The starting design is a 68-residue minibinder modelled against a transmembrane protein from Methylophilaceae, possibly a single domain of it. All structures and outcomes here come from a structural model and are plausible predictions that no experiment has checked.

Target: MLLAWLGFACLLLISQISHAAASDDIARGKQVAQIVYGIVSYTRWPAPFPELQLCITGDTRYADALMAGAPNPMHPRITVRQLALHTPEAVAQCQIAYLGTMENGERESLLAQLIGQPVLIISEPPPSCSAGGMFCLLFREDNVYFEVNLDTIARSGLRVHPNVLQLGKRKASP

Starting design: DDDDFFLPADEQRSTRSRLRNLRSAVKRVASSDDDDDFERELRFRIGGRVFEFEFDSGNYRMVLEEVR

In silico complex, binder last:
């Protein structure tokens, strides 16, 4: 009977698993900023601009580092703005549009303003580029990739250098 | 001339021609920068369809396959 009471050292509440998600979001946000500014650096607009307007709209998860600005000086300079979805015409005035999630009707309205215009469209998942973006981000494991919609790019008059395809490269091993 | 320096964005050309030009552009990028240890996978929407382009670790290979 005495040994039965020594077995009652049960109950350790071990549920402390919450820090990884926030750290992953910050790291991914930094990767996203590097990729977005990289894509911009490989893109040529059909008209010269002394500055480029980068407009962020929709519900974004990874835009914080992008909002902080380019990590290195860029020429032309990039000004980052956040715009409400209620003003799709204002987003169409930008040179770069970074799109978060939004309802399907809102996305369709926005893309109707952007497609055919010289606006570089980069979007967070979901959805993929089937909805009409240009560079549609994909997150796999700890890497950021993108799908490229060459049909949308062709309609815009933008010119994109193939070196954009080196962005997001993962070094396999030293 | 200058077409060699940009991703193929000519809607008037056939999908086959645009894919050929895409392969050529990717090949130039890959051959100019390679260590043997890089891996990557890219998806392209062209002609209303999605194609996947990948490099093989330790070996250079272009694989362009339609993804459904």

All mutations are in the binder, and residues numbered above 100 belong to the target. The binder's first strand pairs with the target through backbone hydrogen bonds from R43 and R45 to V148 and L150, and the backbone of the following turn, G47 and G48, bonds to D151. Binder L7, L22, F44 and I46 gather around target L150. The N-terminal loop lies along R159 to P162, the helix supplies a salt bridge from R18 to D151, and binder residues 33 to 40 meet the loop around K169.

The mutant A9V+G47K underperforms the starting design by a wide margin in silico. Originally, A9 rests against A154 and the G47 backbone bonds to D151. The mutant cannot be placed reliably on the target, so its contacts are unknown. Lysine may strain a turn that needs the flexibility of glycine, but the two mutations are not separated here.

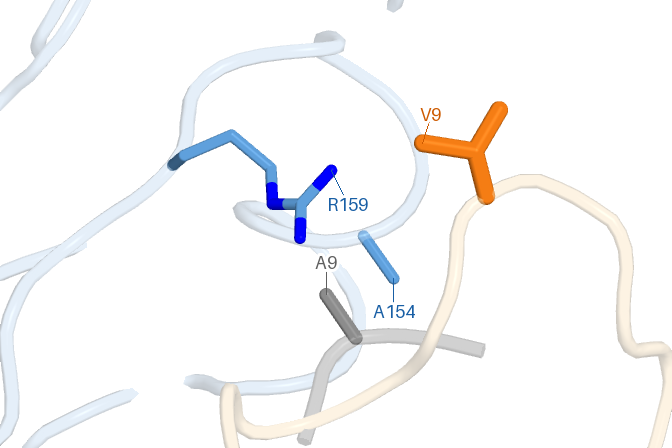
A9V laid onto the earlier pose near target A154 and R159, with the old side chain gray, the new one orange and target residues blue. Here and below, any dashes link polar atoms that lie close in one sampled model; a bond that most other predictions lack is treated as absent in the text.

F38Y+R40I is a predicted gain and becomes the running best. Either aromatic ring at position 38 lies against K169. R40 bonds to the L165 backbone but holds a positive charge near K169, whereas I40 gives up that bond and sits against G168 and K169. Relief of repulsion is a plausible explanation, although the tyrosine may contribute. Elsewhere, D34 replaces D33 as the salt-bridge partner of K169, V26 reaches L165 and L42 reaches F146.

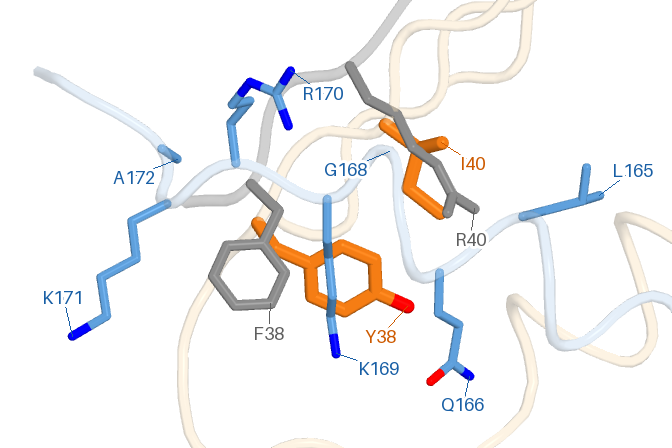
R40I and F38Y with target L165, Q166 and G168 to A172.

The calculation favors P8A, which is carried forward. Proline makes no lasting contact from this loop position, while alanine settles against I153 and A154. Removing the proline ring probably frees the backbone to bring a small nonpolar side chain up to the target helix. The gain comes despite the loss of the contact between V26 and L165.

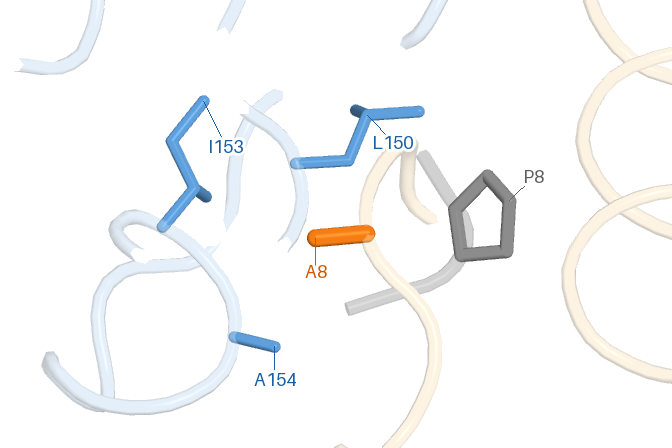
P8A beside target L150, I153 and A154.

L42I+R45L outperforms the running best in silico, and both mutations are kept. I42 retains the leucine's contacts with F146 and L165 but not G168, and its β-branched side chain may suit the strand better. L45 gives up the salt bridge to E147, stays against S130 and N149, and adds C129. Its backbone bonds to V148 and L150 persist.

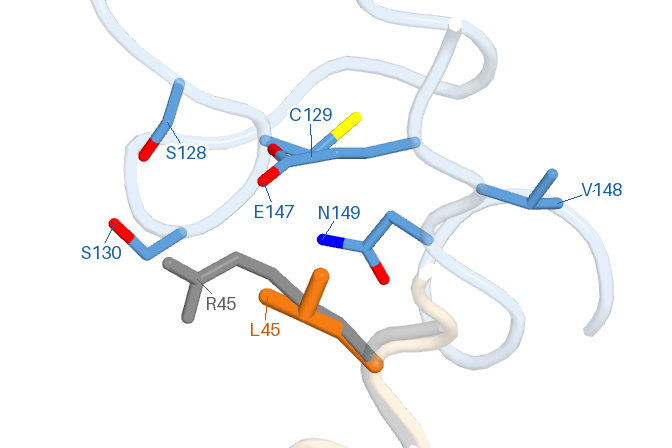
R45L among target S128 to S130 and E147 to N149.

The reversion L45R is neutral in the calculation, so leucine stays. Arginine restores the E147 salt bridge and keeps the same backbone bonds, with no net benefit. Because position 45 changes alone here, the preceding gain more likely comes from L42I.

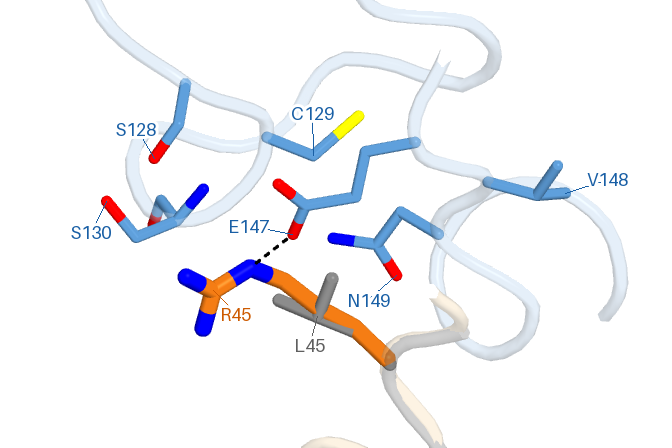
L45R with target S128 to S130 and E147 to N149.

S32Q+L45R is computed to perform about as well as the running best and is not adopted. S32 only grazes Q166 and K169, while the longer glutamine forms hydrogen bonds with N163 and Q166. R45 again pairs with E147. These added polar contacts may do little more than repay the cost of displacing water.

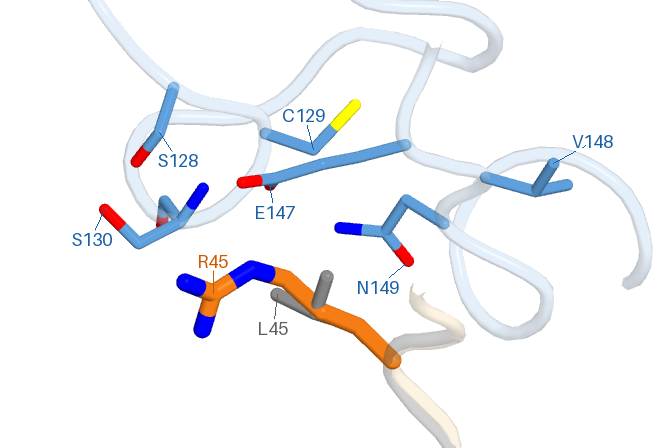
The L45R mutation of this pair, near target C129, S130, E147 and N149.

D10T+D34T produces no predicted change, and both aspartates remain. Position 10 stays at the fringe of A154 with either residue. T34 loses the salt bridge to K169, which suggests that this ion pair, made from a loop, contributes little.

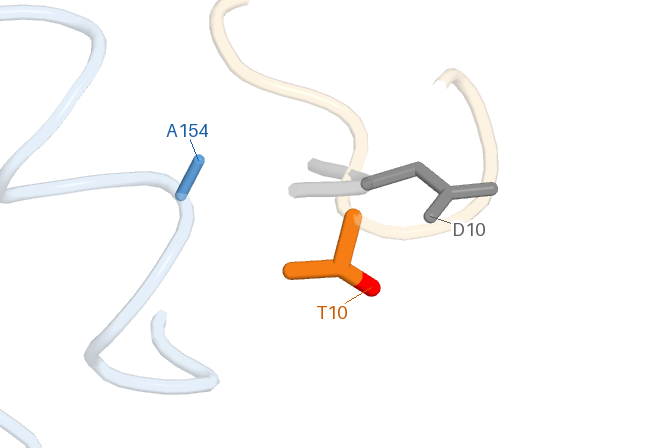
D10T next to target A154.

With E11A+L45R, the calculation finds little difference, and the running best stands. Alanine keeps the glutamate's contact with A154 but no longer reaches R155, while R45 recovers its bridge to E147. Since L45R alone is neutral, the E11 side chain also appears dispensable.

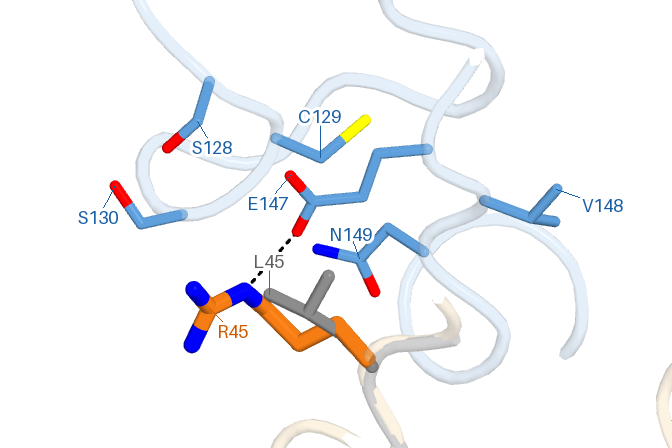
L45R facing target S128 to S130 and E147 to N149.

L7E+G48A is expected to hurt and is discarded. L7 nestles among L150, V160 and L165 and shares a backbone hydrogen bond with V160. Glutamate abandons all of these for a salt bridge with R159, and the loop rearranges, bringing F5 to V160 and H161 and moving F6 from R159 to L150. A48 also loses the glycine's backbone bond to D151. A charge at a nonpolar anchor, a disturbed turn, or both could account for the loss.

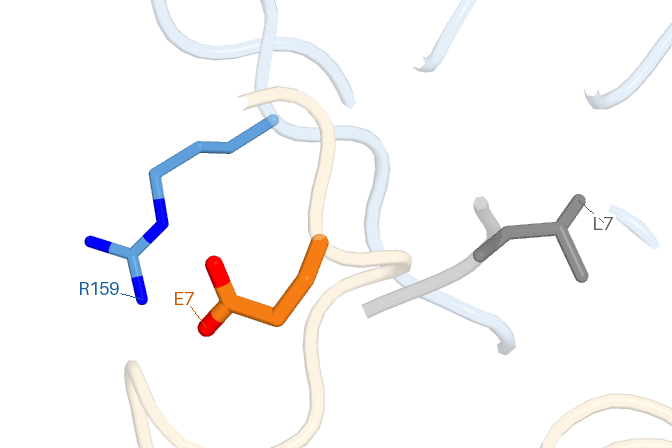
L7E near target R159, with the old binder laid onto the new pose.

D34E+F44Y is strongly disfavored by the calculation. E34 loses the K169 salt bridge, but so does T34 in an earlier, neutral mutant, which casts suspicion on F44Y. Tyrosine touches the same V148, L150 and L165 as phenylalanine, and R43 even gains a bridge to E147, so the contacts alone do not explain the result. One possibility is that the added hydroxyl is buried in this nonpolar patch without a partner. Neither mutation is kept.

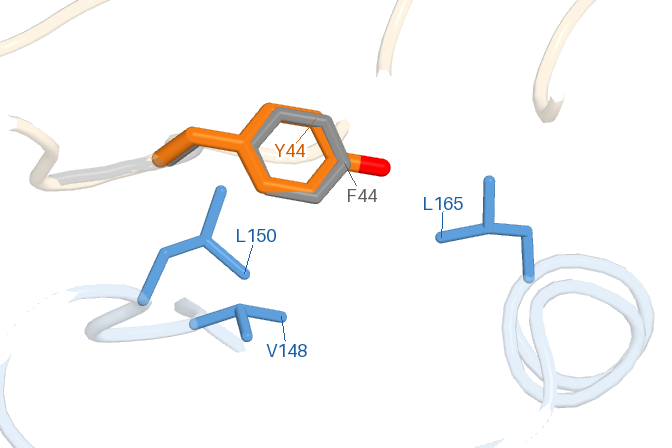
F44Y against target V148, L150 and L165.

F5G leaves the prediction essentially unchanged, and F5 is retained. The phenylalanine ring lies on P162, which glycine scarcely reaches, while neighboring F6 gains a contact with V160. The ring at position 5 seems unnecessary, perhaps because the loop adjusts to its absence.

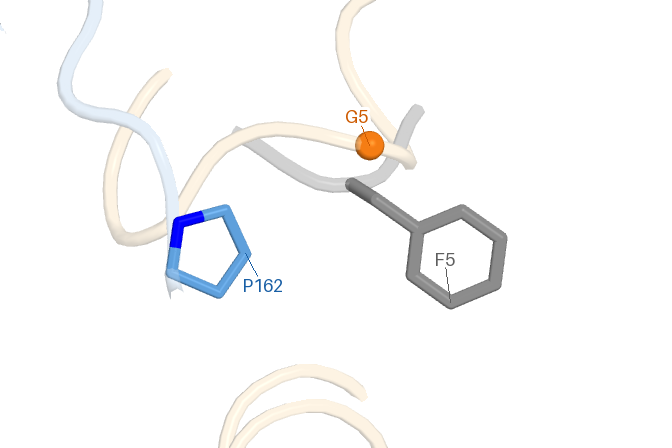
F5G beside target P162.

R18K+I42L underperforms in silico and is set aside. Lysine preserves the salt bridge with D151 but lacks the arginine's hydrogen bond to the L150 backbone. L42 still meets F146 and L165 and regains G168. The loss agrees with the inferred preference for isoleucine in the strand, although replacing the broad guanidinium group of R18 may also carry a cost.

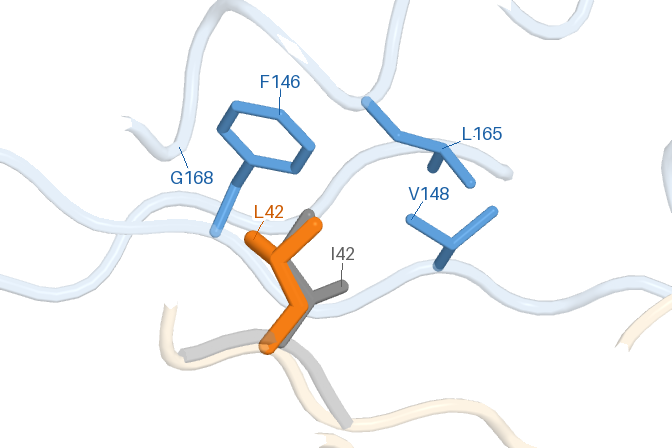
I42L with target F146, V148, L165 and G168.

F6V+A9V is expected to help and becomes the running best. V6 lies against R159 as F6 does. V9 brushes A154, where A9 by this stage has no stable contact, and E11 comes up against D151. These small shifts neither explain the gain clearly nor assign it to one valine. The tolerance of A9V does point to G47K as the likelier cause of the first mutant's large loss, though the surrounding sequence now differs.

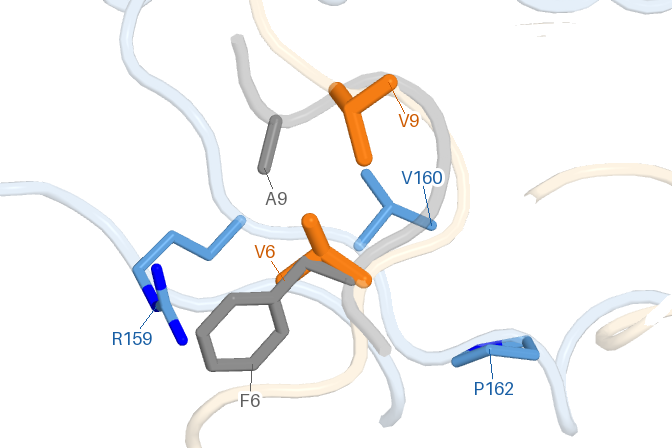
F6V and A9V, shown with target R159, V160 and P162.

D35E+L45R is level with the running best in silico and is not carried forward. Neither acidic residue at position 35 engages the target consistently. R45 pairs with E147 once more and E41 gains a contact with Y145, without a computed advantage.

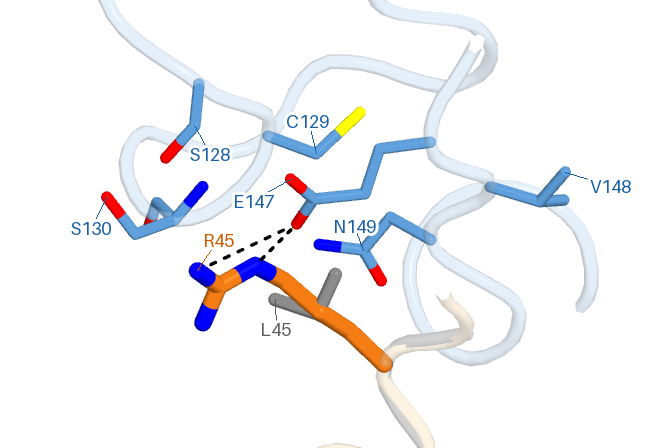
L45R in this mutant, alongside target C129, S130, E147 and N149.

R18I+L45W is a large predicted loss. Isoleucine touches L150 but cannot replace the salt bridge to D151, and E11 loses its contacts with D151 and R155. W45 keeps the backbone bonds and the leucine's neighbors, and adds E147. Depriving D151 of its positive partner is a reasonable explanation, but the bulk of tryptophan cannot be excluded. R18 and L45 remain.

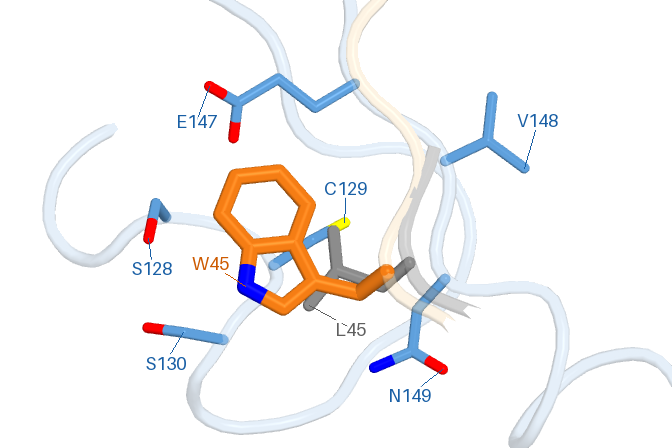
L45W among target S128 to S130 and E147 to N149.

The calculation disfavors L7F+R28K, leaving the running best in place. Phenylalanine keeps the leucine's neighbors and extends to H161 and V164, yet loses the backbone bond to V160. The larger ring appears to displace the loop, since F5 leaves P162 for H161 and target R44, V6 leaves R159, and A8 leaves L150. K28 loses only the arginine's glancing contacts with H161 and N163, so L7F is the likelier cause.

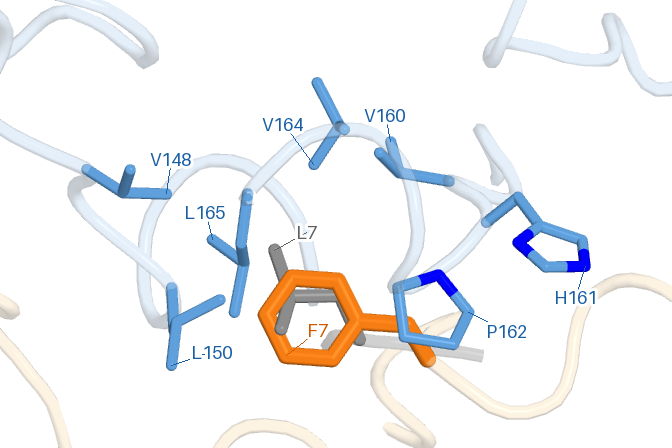
L7F with target V148, L150, V160 to P162, V164 and L165.

The best design overall carries F6V+P8A+A9V+F38Y+R40I+L42I+R45L. It far outperforms the starting design in silico, and its interface is predicted with confidence.

Final design: DDDDFVLAVDEQRSTRSRLRNLRSAVKRVASSDDDDDYEIEIRFLIGGRVFEFEFDSGNYRMVLEEVR

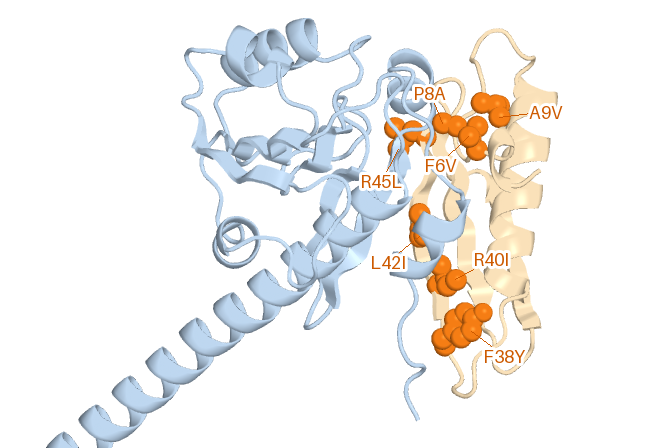
The final complex, with the target pale blue, the binder pale orange and side chains that differ from the start as orange spheres.

Against this target, the predictions favor a strand that pairs with the backbone of V148 and L150, together with nonpolar side chains covering F146, V148, L150, V160 and L165. Binder L7, I42 and F44 appear to carry this packing, supported by L22 and I46. Alanine is preferred to proline at position 8, against I153 and A154, and valines at 6 and 9 are favored as a pair. Around D151, the favored designs keep R18 and the glycines at 47 and 48. Near K169, they combine tyrosine at 38 with an uncharged isoleucine at 40.

The predictions argue against a charge or a large ring at position 7, a hydroxyl at 44, side chains in the glycine turn and replacement of R18, although each inference rests on paired mutations. Position 45 accepts leucine or arginine equally, and peripheral polar contacts from positions 11, 32 and 34 seem to add little to predicted binding.